The starting design was an antibody Fv set against small nuclear ribonucleoprotein E from Agaricomycotina, spanning a helix and the neighbouring strands. All structures and binding effects described here were predicted by computation, and none was measured.

Target: MSGRKVMVQPINIIFSHLQKHNRVAIWLYDNNDFRIEAYIIGFDEFMNVVLDDAEEVYDCGAKPGKEVPPRRELGRILLKGDNITLIQPVTA

Starting design: VH: QVQLQESGPELVKPGASVKISCKASGYSISNELMSWVKQSNGKSLEWIGIIFPLLAFTNYNQKFKGKATLTVDQASSTAYMQLNSLTSEDSAVYYCVRIEPGHFHMDYWGQGTTLTVSS VL: DIVLTQSPSSIYASLGERVTLTCKASQDIEKLVNWFQQKPGKSPKTLIYRASKLADGVPSRFSGGGSGQDYSLTISSLEFEDIGIYYCLQYDELPLTFGGGTRLEIK

Co-folded model of the target and the binder:
Amino acid sequence: MSGRKVMVQPINIIFSHLQKHNRVAIWLYDNNDFRIEAYIIGFDEFMNVVLDDAEEVYDCGAKPGKEVPPRRELGRILLKGDNITLIQPVTA
Amino acid sequence: QVQLQESGPELVKPGASVKISCKASGYSISNELMSWVKQSNGKSLEWIGIIFPLLAFTNYNQKFKGKATLTVDQASSTAYMQLNSLTSEDSAVYYCVRIEPGHFHMDYWGQGTTLTVSS
Amino acid sequence: DIVLTQSPSSIYASLGERVTLTCKASQDIEKLVNWFQQKPGKSPKTLIYRASKLADGVPSRFSGGGSGQDYSLTISSLEFEDIGIYYCLQYDELPLTFGGGTRLEIK
Repeated sequence: MSGRKVMVQPINIIFSHLQKHNRVAIWLYDNNDFRIEAYIIGFDEFMNVVLDDAEEVYDCGAKPGKEVPPRRELGRILLKGDNITLIQPVTA
Repeated sequence: QVQLQESGPELVKPGASVKISCKASGYSISNELMSWVKQSNGKSLEWIGIIFPLLAFTNYNQKFKGKATLTVDQASSTAYMQLNSLTSEDSAVYYCVRIEPGHFHMDYWGQGTTLTVSS
Repeated sequence: DIVLTQSPSSIYASLGERVTLTCKASQDIEKLVNWFQQKPGKSPKTLIYRASKLADGVPSRFSGGGSGQDYSLTISSLEFEDIGIYYCLQYDELPLTFGGGTRLEIK
């Protein structure tokens, strides 16, 4: 019987972040310029998410000697599941 | 003084639909999660689904997809569950339950709505 | 789906006795467990959340514990008003699932 969390369905990964109140990094389809950091406060079965305290974070392409733009505060936003490539925790 | 007040008991015929209401008071419904639970035979509890009121995002137990539809009206602070194509197996007590999203605490239950499906 | 197995299915105990109910999950649920009390004819009432945290207004004779797959609810000194059915719920994964309940009777 496979009750182990090794093979967790994607929706339950989102659910875990919501209930543990984890800040997450969200990477968007075909976008290498920034990621979204936020808290997940809602989601549906299609992985559309409502994000709170969302920020655009630009340090992903940082090069030595180049200025990294400051984070852009977005507040509360909807992000369509079709645009999400990866969700991962922001390690403290 | 948080309260969840459900609509009253329903007696319906097979094949009909019913819409159960859950009026929330003492808090802003838009800030919390609402879940629905079926209790069969006075004991067996089953989770039906959850609704995130902000954009009415829903997640259903697979057993209830197509059977139950969850909605919310933020203006009236009322959550709804519609049950379709009723059969005698849908006879049960149905509860709405508030869930605090930050701590995921099921803290307040409605009084229950008894549904009897009878020919 | 995560299965919660509650045991025993029924308890007969004397007033003032310590009573322990168990809830075993089919996998580690990281303490994401609620406990509820349902008195006859009433809706469930939340007793414990996150395995061990006492809900507001719940008497201190109730306590919860456990980790991993094994969780318990303890009533330190049984009272008449404690008659009812006790349920656990896991909320580690969707779909949310309940245990089958433990019926508690006096005598």

Numbering runs sequentially along each chain. Binder residues carry VH or VL, and all others belong to the target.

On the strands, VH Phe52 lay against Ile41, Gly42 and Phe43, VH Leu55 met Val50 and Leu78, and VH Phe57 bridged these patches. On the helix, VH Phe104, VL Leu94 and VL Leu96 gathered around Phe15, while the VL backbone hydrogen-bonded to Asn12 and Gln19. Salt bridges joined VH Lys65 to Glu45 and VL Glu30 to Lys20.

## Candidate 1

The variant with methionine in place of VL Glu93, set against the starting design, was predicted to be an equivalent binder. Methionine kept the contact with Asn12 and also reached Val8, but the added nonpolar contact apparently counted for little. The replacement was not kept.

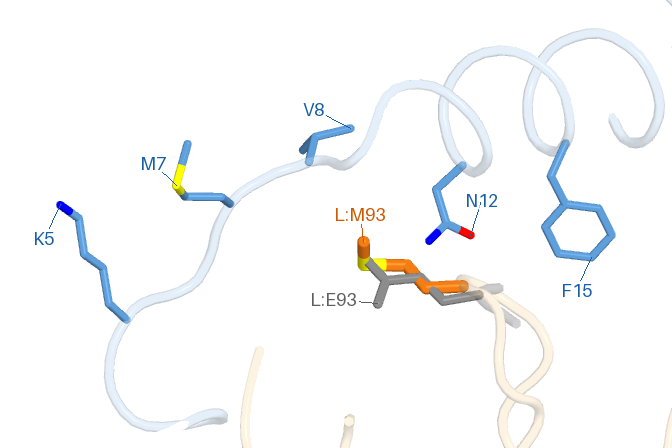
Methionine (orange) in place of VL Glu93 (gray), with target residues including Val8, Asn12 and Phe15 in blue. Only one of the repeated predictions is pictured each time, with dashes for its possible hydrogen bonds; the discussion ignores those that don't recur across predictions.

## Candidate 2

When tyrosine was introduced in place of VH Leu55, the modelled complex was tighter. Both side chains rested on Val50 and Leu78, so the broad ring may simply have covered this hydrophobic patch better. This became the best design so far.

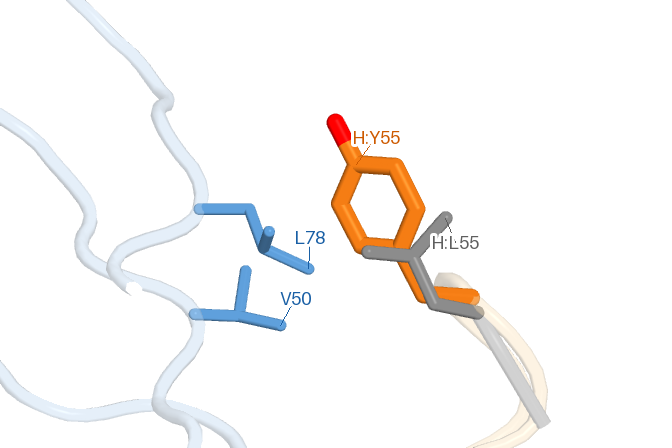
Tyrosine in place of VH Leu55, with target Val50 and Leu78.

## Candidate 3

Phenylalanine in place of both VH Tyr55 and VH Met106 made the predicted binding looser than in the best design so far. VH Phe55 still met Val50 and Leu78, and VH position 106 had no lasting target contact before or after. Either the missing hydroxyl or extra bulk within the antibody could have been responsible. Both replacements were dropped.

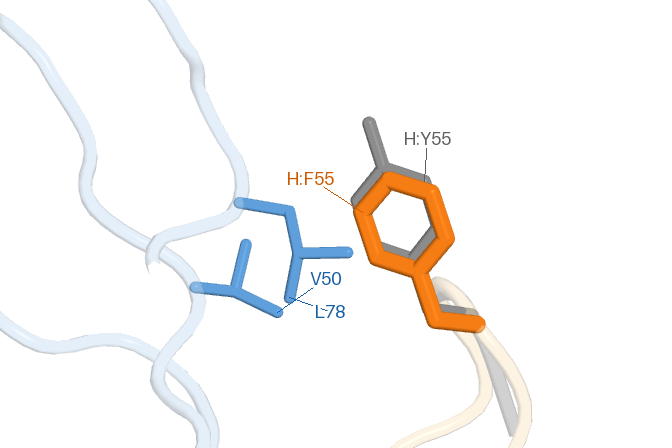
Phenylalanine in place of VH Tyr55, with target Val50 and Leu78.

## Candidate 4

With phenylalanine in place of VH Tyr55, tyrosine in place of VH Phe57 and VL Leu94, and leucine in place of VH Phe104, binding was expected to be far weaker. The original residues had covered both the strands and Phe15 on the helix. The variant could not be placed reliably on the target, so its contacts offered no explanation, and it was set aside.

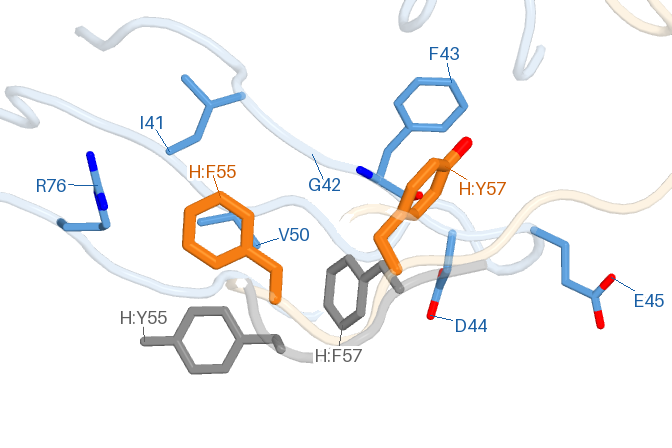
Tyrosine in place of VH Phe57 and phenylalanine in place of VH Tyr55, laid onto the earlier pose beside target Phe43, Asp44 and Val50.

## Candidate 5

With leucine in place of VH Phe57 and aspartate in place of VL Tyr91, the computed association was stronger than in the best design so far. Leucine retained the ring's partners: Phe43, Asp44, Asn48, Val49, Val50 and Leu78. Aspartate kept the backbone hydrogen bond to Gln19 and added a side-chain bond, as suits a carboxylate beside an amide.

VL Leu32 and VL Arg50 also engaged Gln19, while VH Asn59 lost a bond to the Glu45 backbone. A closer fit around Gln19 may have helped, although neither replacement was tested alone. Both were carried forward.

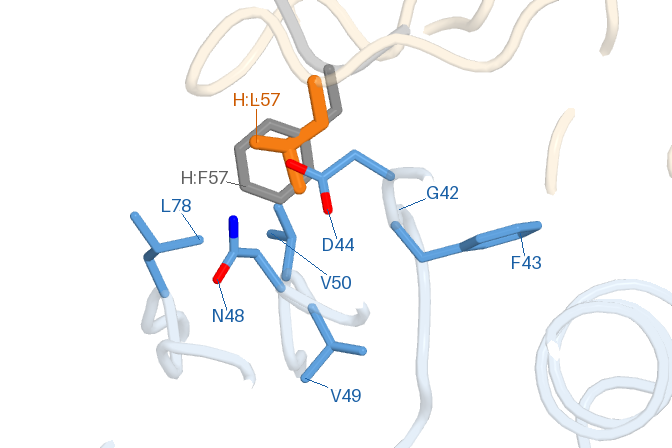
Leucine in place of VH Phe57, with target Phe43, Asn48, Val50 and Leu78.

## Candidate 6

Given valine in place of VH Tyr55 and glutamate in place of VL Asp91, the Fv was predicted to bind less tightly. Valine only grazed Val50 and Leu78, and glutamate held Gln19 through its backbone alone. The first side chain was plausibly too short and the second too long to preserve the old contacts. Neither was kept.

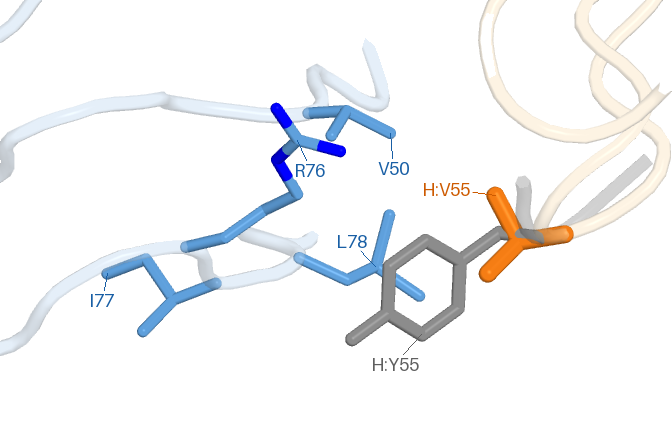
Valine in place of VH Tyr55, with target Val50 and Leu78.

## Candidate 7

The variant with isoleucine in place of VH Tyr55 was modelled as a weaker binder than the best design so far. Isoleucine still touched Val50 and Leu78, but VH Phe52 lost contact with Leu18. Hydrophobicity alone seemed insufficient at this position, and tyrosine stayed.

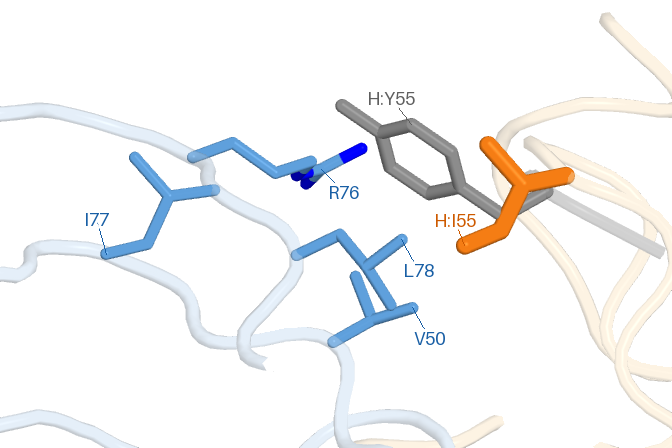
Isoleucine in place of VH Tyr55, with target Val50 and Leu78.

## Candidate 8

When glycine was introduced in place of VH Tyr55 and VL Asp91, aspartate in place of VH Asn59, and phenylalanine in place of VL Leu94, the predicted complex was far weaker. The glycines gave up the Val50 and Leu78 patch and the side-chain bond to Gln19. VH Asp59 lost asparagine's bond to the Phe43 backbone and brought a negative charge near Glu45, while VL Phe94 kept leucine's contacts. Lost packing and charge repulsion probably added up, and the set was discarded.

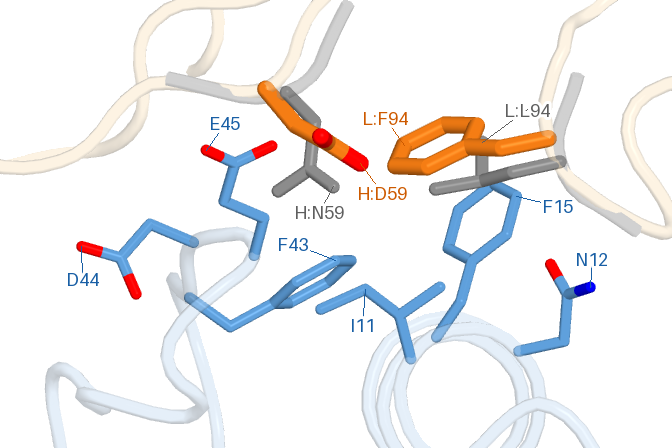
Phenylalanine in place of VL Leu94 and aspartate in place of VH Asn59, with target Asn12, Phe15, Phe43 and Glu45.

## Candidate 9

Leucine in place of VH Phe52, valine in place of VH Leu57, lysine in place of VL Arg50 and glutamate in place of VL Asp91 made computed binding neither tighter nor looser. VH Leu52 traded Leu18 and Phe43 for Val50, valine covered less of the strands, and both VL replacements lost hydrogen bonds to Gln19. New contacts from VH Asn31 to Arg76 and VH Leu33 to Leu18 may have compensated. The best design so far was unchanged.

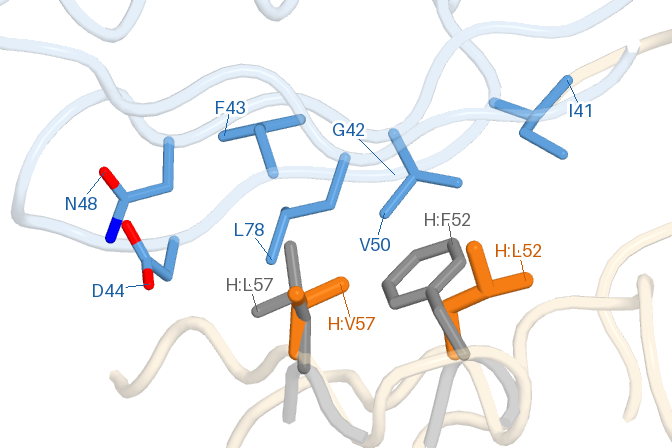
Valine in place of VH Leu57 and leucine in place of VH Phe52, with target Ile41, Gly42, Phe43 and Val50.

## Candidate 10

With methionine in place of VL Asp91, binding was expected to be on par with the best design so far. The backbone bond to Gln19 survived, but the side-chain bond disappeared, as did some neighbouring contacts with Gln19 and the salt bridge to Lys20. The contacts did not explain this tolerance, though it suggested that the acid was dispensable. Aspartate was nevertheless retained.

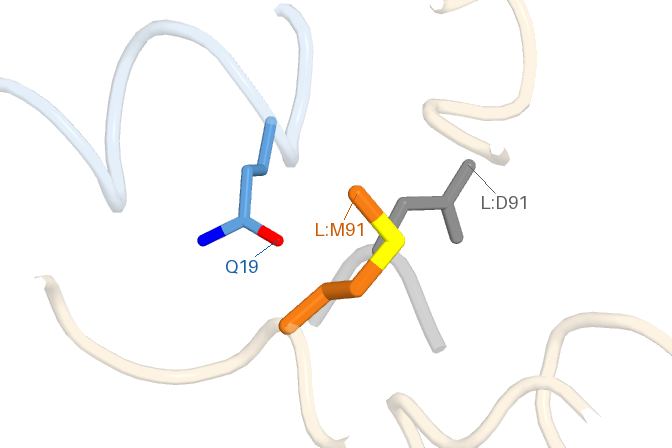
Methionine in place of VL Asp91, with target Gln19.

## Candidate 11

With threonine in place of VH Ser30 and proline in place of VH Gly102, the modelled association was about as strong as before. Threonine, like serine, made no persistent contact. Proline newly leaned on His21, apparently to little effect, and neither was adopted.

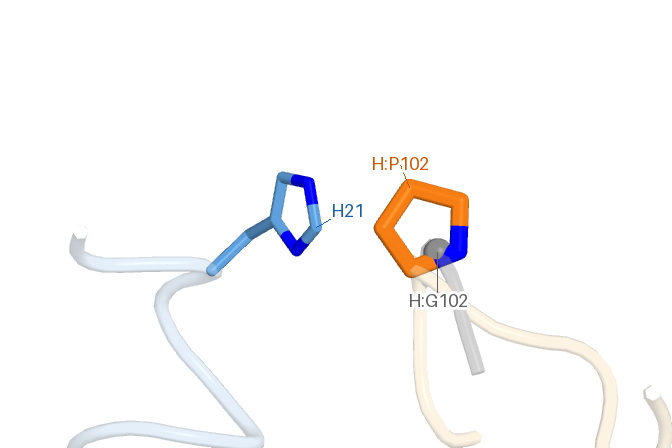
Proline in place of VH Gly102 near target His21, with the old binder laid onto the new pose.

## Candidate 12

Given tyrosine in place of VH Leu57 and alanine in place of VL Leu32, the Fv was predicted to bind less tightly. Tyrosine met the same strand residues as leucine. Alanine scarcely reached Gln19, and VL Arg50 lost its hydrogen bonds there, suggesting that VL Leu32 had supported this polar cluster. A cost from the bulkier tyrosine could not be excluded, and both were dropped.

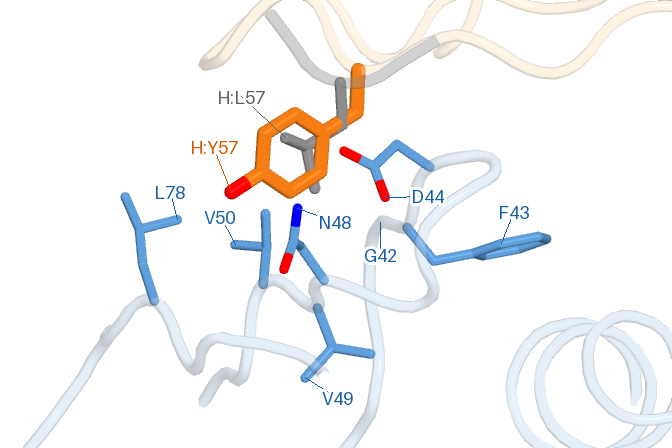
Tyrosine in place of VH Leu57, with target Phe43, Asn48, Val50 and Leu78.

## Candidate 13

The variant with serine in place of VH Asn59, isoleucine in place of VL Glu30 and VL Leu32, and aspartate in place of VL Glu93 was computed to be a weaker binder. The shorter serine lost the bond to the Phe43 backbone, and uncharged VL Ile30 could not pair with Lys20. VL Ile32 still met Gln19, and VL Asp93 gained a hydrogen bond to Asn12. The polar losses seemed to outweigh that gain, and none was kept.

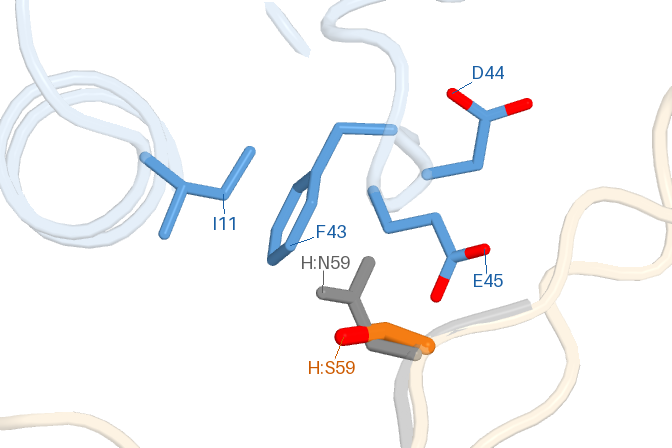
Serine in place of VH Asn59, with target Phe43, Asp44 and Glu45.

## Candidate 14

When threonine was introduced in place of VH Ser30, glutamate in place of VH Phe52, isoleucine in place of VH Pro101 and methionine in place of VL Glu93, the predicted complex was tighter. VH Glu52 lay against Gly42 and Val50, giving up Leu18, Ile41 and Phe43, while VH Ile101 reached Ile41, which proline had not. The VH Thr30 backbone bonded to Arg76, and VL Met93 stayed on Asn12.

VH Tyr55 also gained contact with Ile77 and a bond to the Arg76 backbone, although VH Asn59 and VL Arg50 lost hydrogen bonding. The threonine and methionine had appeared in neutral candidates, which pointed tentatively to VH positions 52 and 101 reseating the Fv on the strands. The whole set was carried forward.

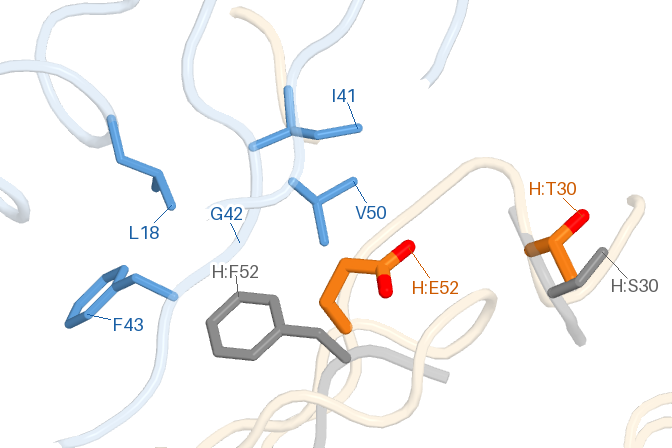
Glutamate in place of VH Phe52 and threonine in place of VH Ser30, with target Ile41, Gly42 and Val50.

## Candidate 15

Aspartate in place of VH Glu52 and VH Phe104, tyrosine in place of VH Gly102 and isoleucine in place of VL Leu94 made modelled binding far looser. VH Asp52 only brushed Val50. VH Asp104 bonded to His21 but abandoned Phe15 and Leu18, a nonpolar surface poorly suited to a charge. These losses probably outweighed tyrosine's contacts with target His21, Ile41 and Asp52, while isoleucine preserved leucine's contacts. The set was discarded.

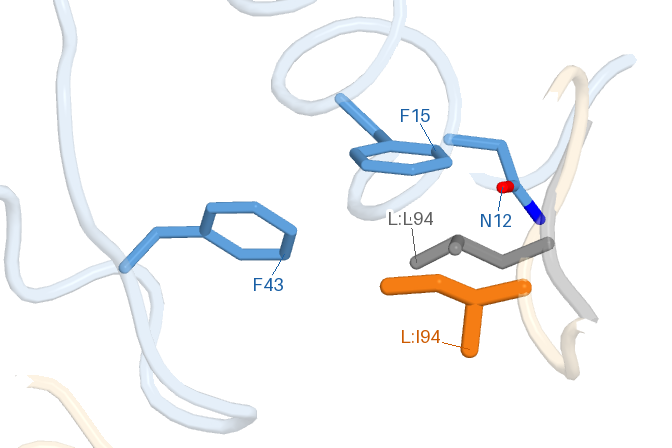
Isoleucine in place of VL Leu94, with target Asn12, Phe15 and Phe43.

## Candidate 16

With proline in place of VH Gly102 and leucine in place of VH His105, binding was expected to match the best design so far. Proline settled against His21, and VH position 105 remained without a lasting contact. Any gain may have been offset as VH Ile101 left Ile41 and VH Tyr55 lost its bond to Arg76. Neither replacement was kept.

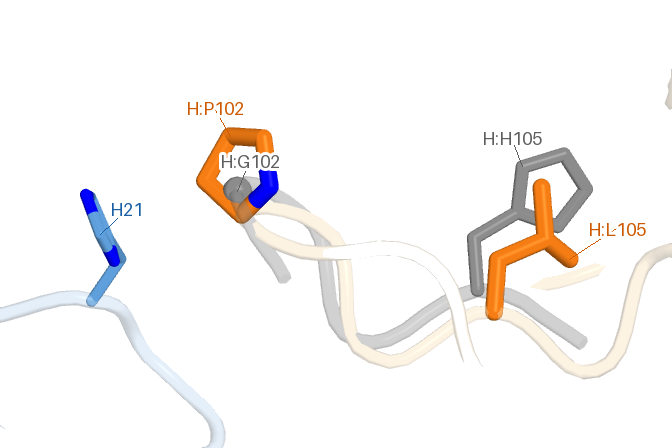
Proline in place of VH Gly102 and leucine in place of VH His105, with target His21.

## The resulting design

Candidate 14 was the best overall, with a confidently modelled interface and predicted binding far stronger than at the start. It carried VH Thr30, VH Glu52, VH Tyr55, VH Leu57, VH Ile101, VL Asp91 and VL Met93.

Final design: VH: QVQLQESGPELVKPGASVKISCKASGYSITNELMSWVKQSNGKSLEWIGIIEPLYALTNYNQKFKGKATLTVDQASSTAYMQLNSLTSEDSAVYYCVRIEIGHFHMDYWGQGTTLTVSS VL: DIVLTQSPSSIYASLGERVTLTCKASQDIEKLVNWFQQKPGKSPKTLIYRASKLADGVPSRFSGGGSGQDYSLTISSLEFEDIGIYYCLQDDMLPLTFGGGTRLEIK

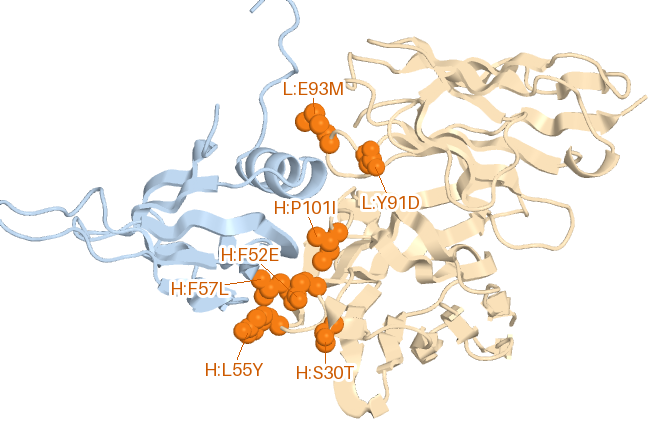
The final complex, with the target in pale blue, the binder in pale orange and side chains that differ from the start as orange spheres.

On the strands, the predictions most clearly favored tyrosine at VH 55 over Val50 and Leu78, where it outperformed leucine and isoleucine. Leucine at VH 57, glutamate at VH 52 and isoleucine at VH 101 were favored as parts of combinations. On the helix, the better designs kept hydrophobic VH Phe104, VL Leu94 and VL Leu96 around Phe15. They also surrounded Gln19 with VL Leu32 and hydrogen-bonding partners, although VL 91 accepted methionine as readily as aspartate.

With less certainty, since the replacements came in groups, the predictions argued against small side chains at VH 55 or VL 32, an acid at VH 59 beside Glu45, a charge at VH 104 facing Phe15 and Leu18, and loss of the VL Glu30 salt bridge to Lys20.